Side-chain swaps in a minibinder for an arginine repressor

The target is an arginine repressor from Planctomycetota.

Target sequence: MPGKTRRHSRIRELIASRRVHSQEELGALLASEGLHATQGTLSRDLRELGVLKGPEGYSLPGQTPVREQAPRELERAIRERLVSARQAGNLVILRTAPGHASALAVEVDRAQPEGAVGTVAGDDTVFVAAPSPAKAARLTRLLLSLSASN

Starting binder sequence: SINDEQDRAARGMRRGRIRSPSPEAIQLVLEAVRGFIENPEATEEHRRLFRRLFRALERELRRQERRQQ

Predicted structure:
Amino acid sequence: MPGKTRRHSRIRELIASRRVHSQEELGALLASEGLHATQGTLSRDLRELGVLKGPEGYSLPGQTPVREQAPRELERAIRERLVSARQAGNLVILRTAPGHASALAVEVDRAQPEGAVGTVAGDDTVFVAAPSPAKAARLTRLLLSLSASN
Amino acid sequence: SINDEQDRAARGMRRGRIRSPSPEAIQLVLEAVRGFIENPEATEEHRRLFRRLFRALERELRRQERRQQ
Repeated sequence: MPGKTRRHSRIRELIASRRVHSQEELGALLASEGLHATQGTLSRDLRELGVLKGPEGYSLPGQTPVREQAPRELERAIRERLVSARQAGNLVILRTAPGHASALAVEVDRAQPEGAVGTVAGDDTVFVAAPSPAKAARLTRLLLSLSASN
Repeated sequence: SINDEQDRAARGMRRGRIRSPSPEAIQLVLEAVRGFIENPEATEEHRRLFRRLFRALERELRRQERRQQ
């Protein structure tokens, strides 16, 4: 029966696609898909797969989880496209070169940085909506820090 | 000045097609824009610009709400 092979394949996919911090969490995710395994079985599976545990949870050697790629893509988009960022009340107003606003806004929405409800984009301007001026101020500092990090 | 920067942003927002993935974001932006219009120190030109932007955002919000029903 290919049950172990299927379970190992799902473990690889789950670890690559989301942050998983414990065997108990992994077991619950697998069970929700009908793939039940004891904690002892999962421990052996993780060892056989070479899974590493770090402060950000489980990982596979040599792979960057898909969920972690969105912050890097936002950083790249900021470096490539952002002209300026300024707070206005509960908004962060981002300026770009003409025609670049939508591309930057997509990456902000995908990354979902803390305090960002969502974006509205025009031609060279993005409004990032936050629930409060305090959240917008923090978000402005965060986005500016991405443009300045080297 | 801050009013000049906001005016430039409003023009940049209106130049092209307004795009947003979420009605919640548009609603928060509408509330903020209303505040810009109601600022007692704003010039009438500033208010006219932001009223136009407000109407464009309302149209986009209505379009999105129809698509989700």

All structures and binding outcomes here are computed predictions, with no measured affinities behind them.

The first trial swaps the binder's Ser20 to Asn, and predicted binding is greatly reduced. Ser20, in a loop, hydrogen-bonds to the backbone of the target's Thr119 and rests against Val120. Asn20 holds neither contact, and a new salt bridge from the binder's Arg15 to the target's Asp123 does not compensate. Asparagine can also form hydrogen bonds, so the site probably depends on the short reach of serine's hydroxyl. The starting sequence remains the working design.

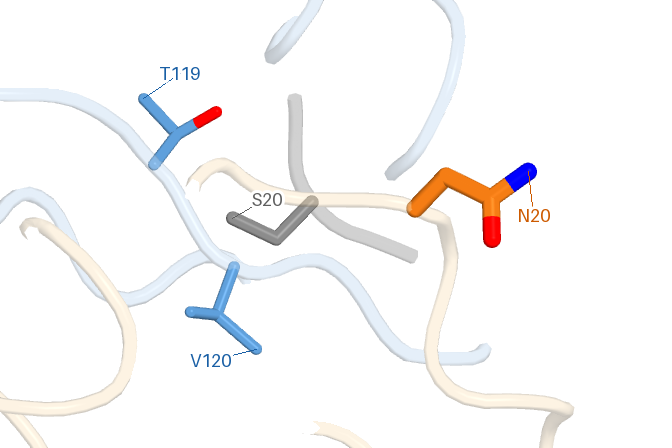
Ser20 to Asn beside the target's Thr119 and Val120, with the old side chain gray, the new one orange and target residues blue. These views use one predicted model apiece and draw its polar contacts as dashes; the text follows the consensus of the predictions, so the two can differ.

Trial 2 combines Glu5 to Met, Ile18 to Trp and Ser20 to Tyr, and comes out far behind in the prediction. Trp18 lies against the target's Val120, which isoleucine only grazed. However, uncharged Met5 cannot keep the salt bridge to the target's Arg86, and Tyr20 loses serine's hold on Thr119 and Val120. The loss at position 20 echoes the first trial, though any of the swaps could contribute. None is kept.

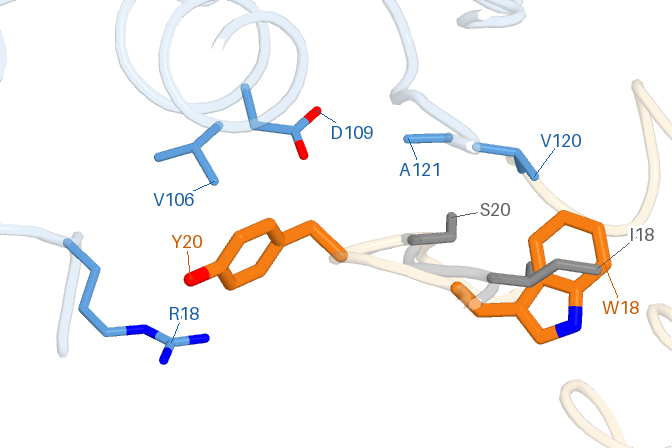
Ser20 to Tyr and Ile18 to Trp near the target's Val106, Asp109, Val120 and Ala121, with the old binder laid onto the new pose.

Trial 3 changes Leu53 to Met, and the binder is predicted to bind worse. Both side chains reach from the third helix to the target's Phe127, while the binder's Pro21 loses its packing against the target's Asp109. The contacts offer no clear explanation, though branched leucine may fit the ring more snugly than flexible methionine. Leu53 stays.

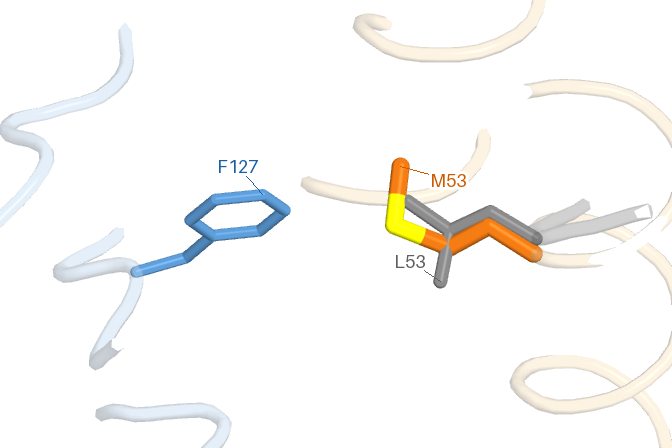
Leu53 to Met beside the target's Phe127.

With Glu5 to Asp, Ala9 to Leu and Leu28 to Ile, trial 4 is less likely to bind, by the model. Asp5 keeps the negative charge but is shorter, and the salt bridge to the target's Arg86 lapses. Leu9 adds the target's Phe127 to alanine's contact with Ile93, and Ile28 meets the target's Val117 and Ala129 as leucine did. The binder's Gly12 also loses a backbone hydrogen bond to the target's Asp123, so extra bulk at position 9 may unseat the first helix. The swaps are dropped.

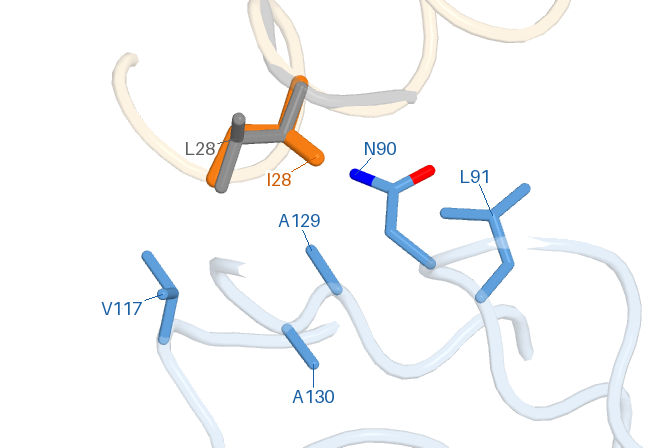
Leu28 to Ile among the target's Leu91, Val117 and Ala129.

Trial 5 makes the swaps Met13 to His, Arg19 to Phe and Leu53 to Phe. Predicted binding falls sharply, and the model cannot place the binder with confidence. In the working design, Met13 nestles among the target's Val120, Ala121, Thr125, Val126 and Phe127, and the Arg19 backbone hydrogen-bonds to that of Ala121. A polar, rigid histidine seems a poor substitute in that largely nonpolar hollow, but the other swaps may share the blame. All are discarded.

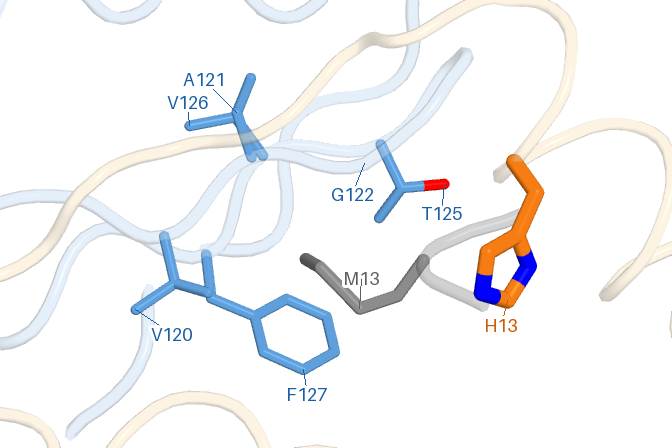
Met13 to His among the target's Val120, Ala121, Thr125 and Phe127, with the variant laid onto the earlier pose.

In trial 6, Val29 to Thr comes out ahead in the prediction. Valine, on the second helix, packs against the target's Val120 and Phe127, whereas threonine meets Leu91 and Phe127. The two are nearly the same shape, with a hydroxyl replacing a methyl, so the gain may reflect a small reseating of the helix. Pro21 again loses its contact with the target's Asp109, which suggests that contact is dispensable. Thr29 enters the working design.

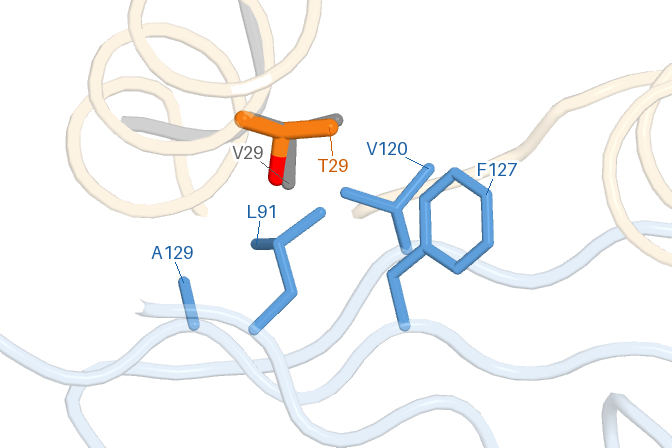
Val29 to Thr beside the target's Leu91, Val120 and Phe127.

Trial 7 tries Arg8 to Trp, Arg19 to Tyr and Thr29 to Met, and is predicted to bind far worse. No reliable pose emerges. Replacing Arg8 removes a positive charge from beside the target's Arg95, which should in principle help. Methionine may be too long for threonine's place against the target's Leu91 and Phe127, or either new ring may fit poorly. The working design stands.

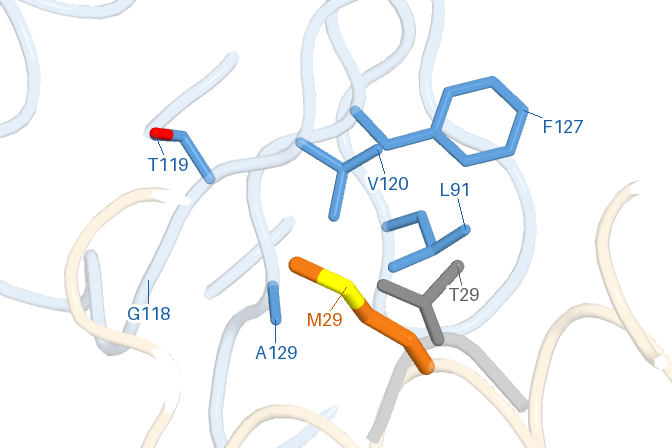
Thr29 to Met near the target's Leu91, Val120 and Phe127.

Ala9 to Ser, Met13 to Ala and Leu53 to Phe make up trial 8, which is much less likely to bind, by the model. Again the binder has no trustworthy placement. In the working design, Ala9 touches the target's Ile93 and hydrogen-bonds through its backbone to Thr125. Serine brings polarity to that spot, and Ala13 is too short to fill methionine's hollow. An emptied hollow is a plausible cause, but this trial and trial 5 both also carry Phe53. Nothing is retained.

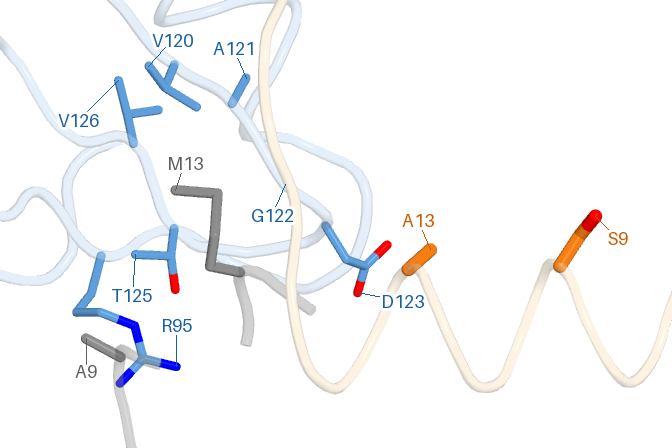
Met13 to Ala and Ala9 to Ser near the target's Arg95, Val120 and Thr125, with the variant laid onto the earlier pose.

Trial 9 swaps Glu5 to Ala, Ala9 to Glu and Phe36 to Met, and predicted binding is reduced. Ala5 gives up the salt bridge to the target's Arg86, but Glu9, one helical turn along, takes it over while still touching Ile93. Met36 loses the packing that phenylalanine made on the target's Ala88 and Leu91. With the charge pair replaced, the missing ring is a reasonable suspect, though it is not tested alone. The swaps are set aside.

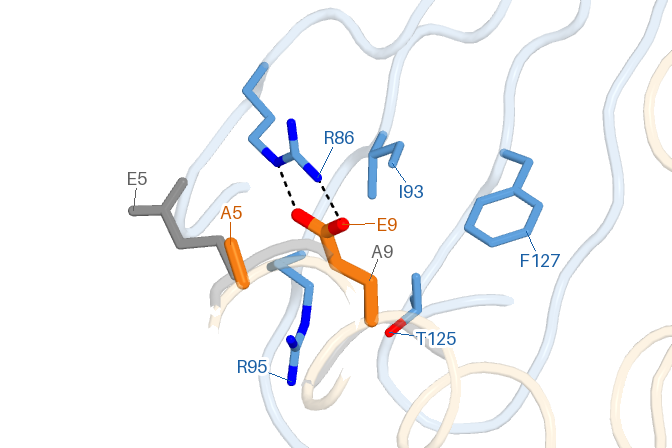
Ala9 to Glu and Glu5 to Ala near the target's Arg86, Ile93 and Arg95.

For trial 10, the swaps are Ile2 to Leu, Ala9 to Gly and Ser20 to Tyr. The variant falls far behind in the prediction and has no dependable pose. Ile2 only brushes the target's Arg86, so little contact is at stake there. Glycine removes the methyl that met the target's Ile93 and tends to loosen helices, while tyrosine again replaces the serine that bonds to Thr119. Either could matter, and the working design is unchanged.

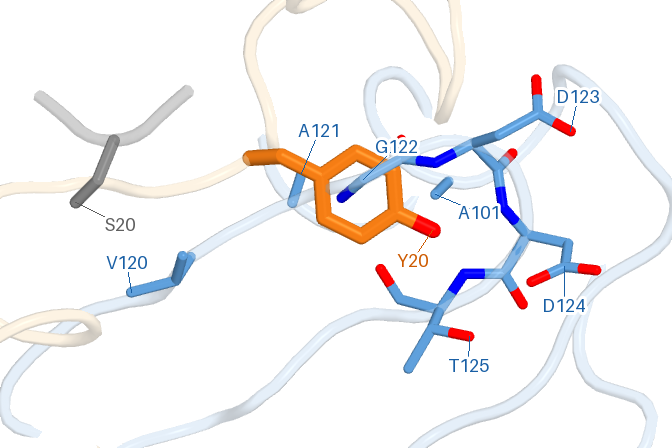
Ser20 to Tyr near the target's Val120, Ala121 and Asp123, with the variant laid onto the earlier pose.

Trial 11 brings Pro23 to Ile, Ile26 to Leu and Asn39 to Asp, and the binder is predicted to bind better. Leu26 packs against the target's Val120, which isoleucine scarcely reached, and the binder's Glu24 now lies against the target's Val117. Positions 23 and 39 have no lasting target contact before or after. Leucine branches farther from the backbone and suits helices well, which may help, but the gain belongs to the set. All three swaps join the working design.

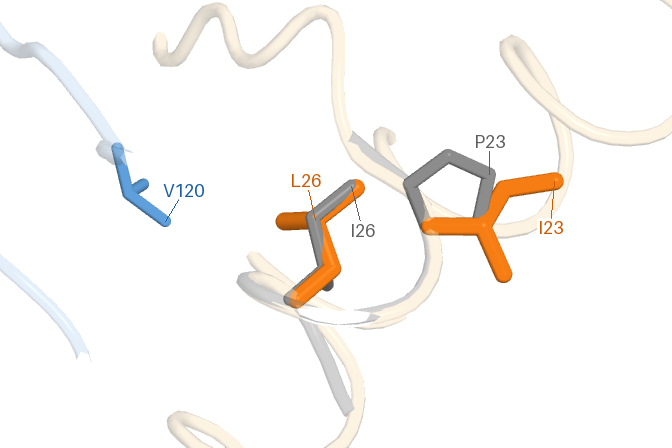
Ile26 to Leu and Pro23 to Ile, with the target's Val120.

In trial 12, Ile18 to Asn, Arg19 to Tyr and Leu26 back to Ile greatly reduce predicted binding. The pose shifts. Tyr19 packs on the target's Ser102, Ala105 and Val106, and both packs and hydrogen-bonds along Thr119 to Ala121, while Asn18 merely skims Val106. Meanwhile the binder's Ala9 leaves the target's Ile93, Met13 leaves Thr125 and Val126, and Ile26 draws back from Val120. The loop's new contacts appear to come at the expense of the helices. The variant is dropped.

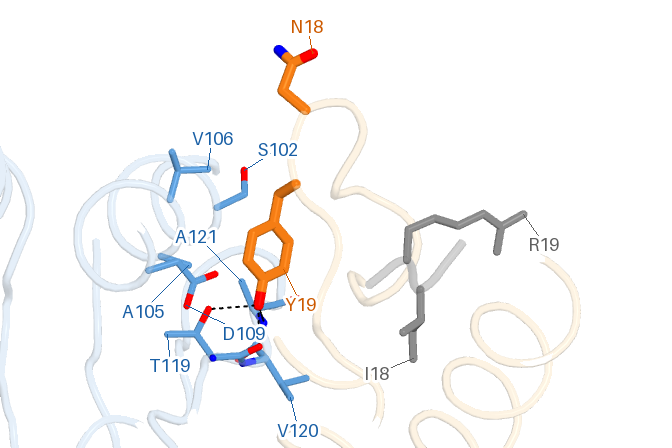
Arg19 to Tyr and Ile18 to Asn near the target's Ser102, Val106, Thr119 and Ala121, with the old binder laid onto the new pose.

Trial 13 introduces Gly12 to Val, Arg15 to Ala and Leu28 to Phe, and by the model it is far less likely to bind. Val12 presses on the target's Arg95, where glycine lay lightly beside that residue and the Gly122 to Thr125 turn. Ala15 escapes arginine's like-charge approach to Arg95 but forfeits its salt bridge to the target's Asp124. Phe28 keeps the target's Val117 and trades Ala129 for Ala130 and Pro131. Crowding and the lost charge pair may both count. None of these swaps is adopted.

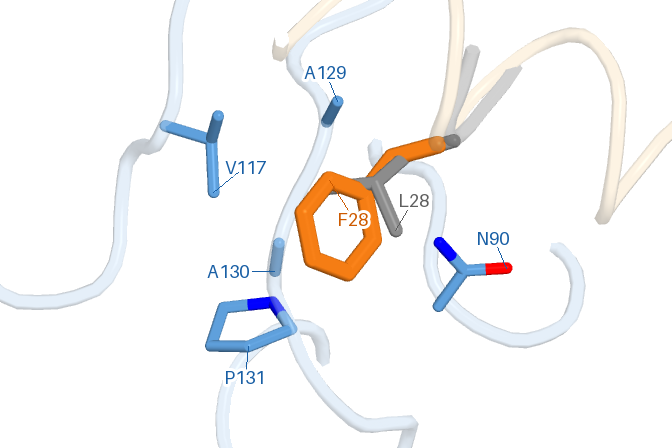
Leu28 to Phe beside the target's Val117, Ala129, Ala130 and Pro131.

Trial 14 changes Leu26 to Pro and is predicted to bind much worse. The model finds no convincing pose. Proline lacks leucine's reach toward the target's Val120 and has no backbone amide hydrogen, so it probably distorts the second helix as well. Leu26 stays.

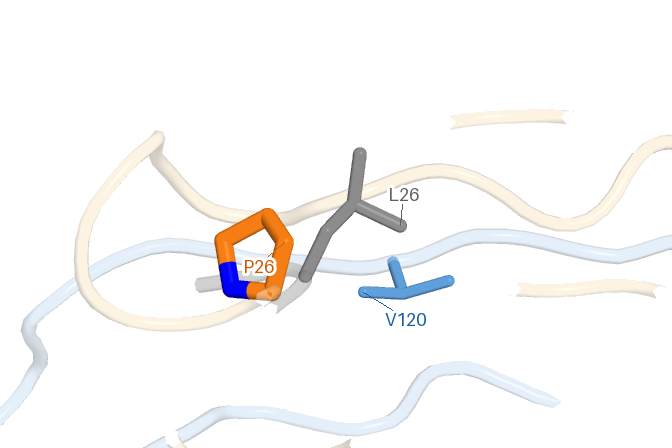
Leu26 to Pro beside the target's Val120, with the variant laid onto the earlier pose.

Trial 15, with Ile18 to Met, Ser22 to Ile and Phe36 to Leu, comes out far behind in the prediction. Its placement is too uncertain for new contacts to be read. Loop residues Ile18 and Ser22 have only glancing contact with the target, although they may shape the loop. Phe36 covers the target's Ala88 and Leu91, and as in trial 9, a side chain without the broad ring may cover them poorly. The working design carries on as before.

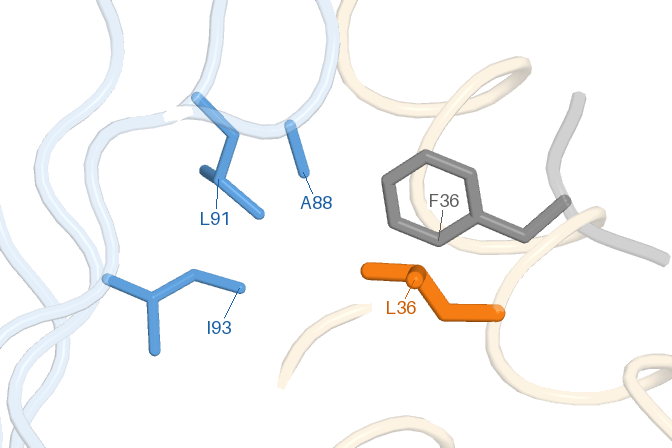
Phe36 to Leu beside the target's Ala88, Leu91 and Ile93.

Trial 16 swaps Pro21 to Gln, Ala32 to Val and Leu53 to Arg, and predicted binding drops steeply. Gln21 stays marginal to the interface, and Val32 meets the target's Leu91 as alanine did. Charged Arg53 loses leucine's contact with the target's Phe127. The binder's Ala9 and Phe36 also come away from the target's Ile93 and Ala88, respectively, while the first helix makes new contacts. This suggests that the helices sit differently against the target. The swaps are not kept.

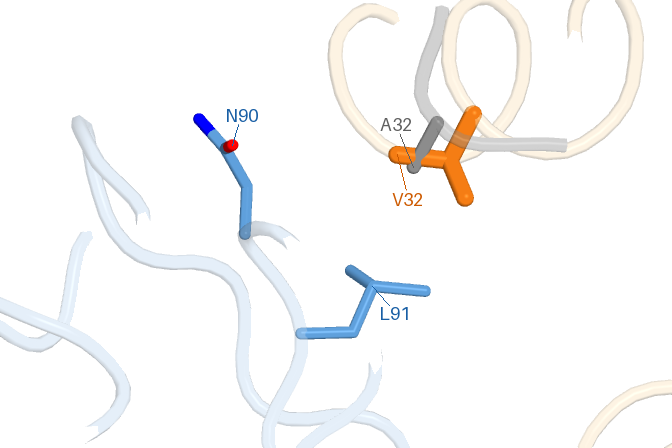
Ala32 to Val beside the target's Asn90 and Leu91.

Trial 17 changes Glu60 to Arg, and predicted binding is essentially unchanged. Neither side chain, on the third helix, keeps any contact with the target, which probably explains why reversing the charge matters so little. Glu60 is retained.

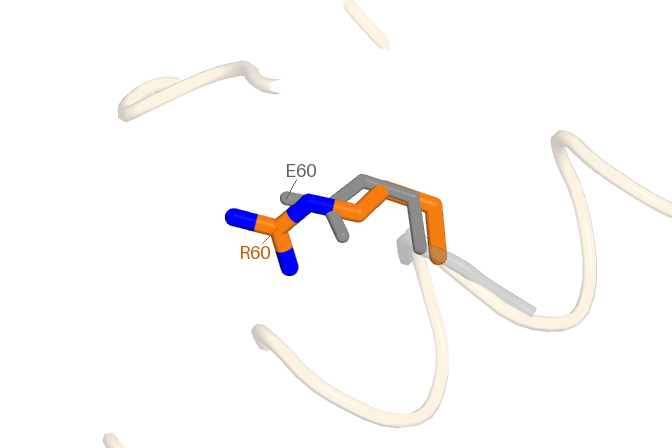
Glu60 to Arg, with no target residue near enough to be drawn.

The best design overall is the one from trial 11, carrying Pro23 to Ile, Ile26 to Leu, Val29 to Thr and Asn39 to Asp. It is predicted to bind better than the start, and its interface is modelled with confidence.

Final binder sequence: SINDEQDRAARGMRRGRIRSPSIEALQLTLEAVRGFIEDPEATEEHRRLFRRLFRALERELRRQERRQQ

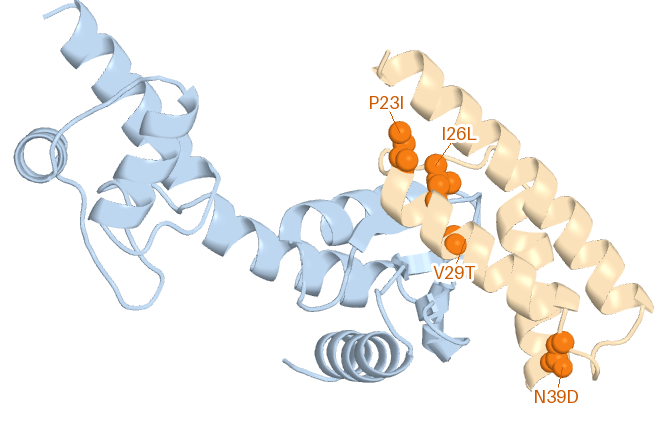
The whole final complex, with the target pale blue, the binder pale orange and side chains that differ from the start as orange spheres.

For this target, the predictions favor close, mostly nonpolar packing across the strands that carry Leu91, Ile93, Val120 and Phe127. The binder supplies it with a long, flexible methionine at 13, leucines at 26, 28 and 53, a compact threonine at 29, small alanines at 9, 25 and 32, and an aromatic ring at 36. Polar contacts border that surface: Glu5 pairs with the target's Arg86, Arg15 with Asp124, and the backbone of Arg19 and the small hydroxyl side chain of Ser20 bond to the strand running from Thr119 to Ala121. Support is firmest at positions 20, 26, 29 and 53, where swaps are tried alone.

The predictions argue against a larger residue at 20, proline at 26 and methionine at 53. More tentatively, since these swaps come in groups, they disfavor replacing Met13 or Phe36, giving up the salt bridges, and adding bulk at 9, 12 or 19. A new contact appears to be worth little if it pulls the helices away from the nonpolar surface they already cover.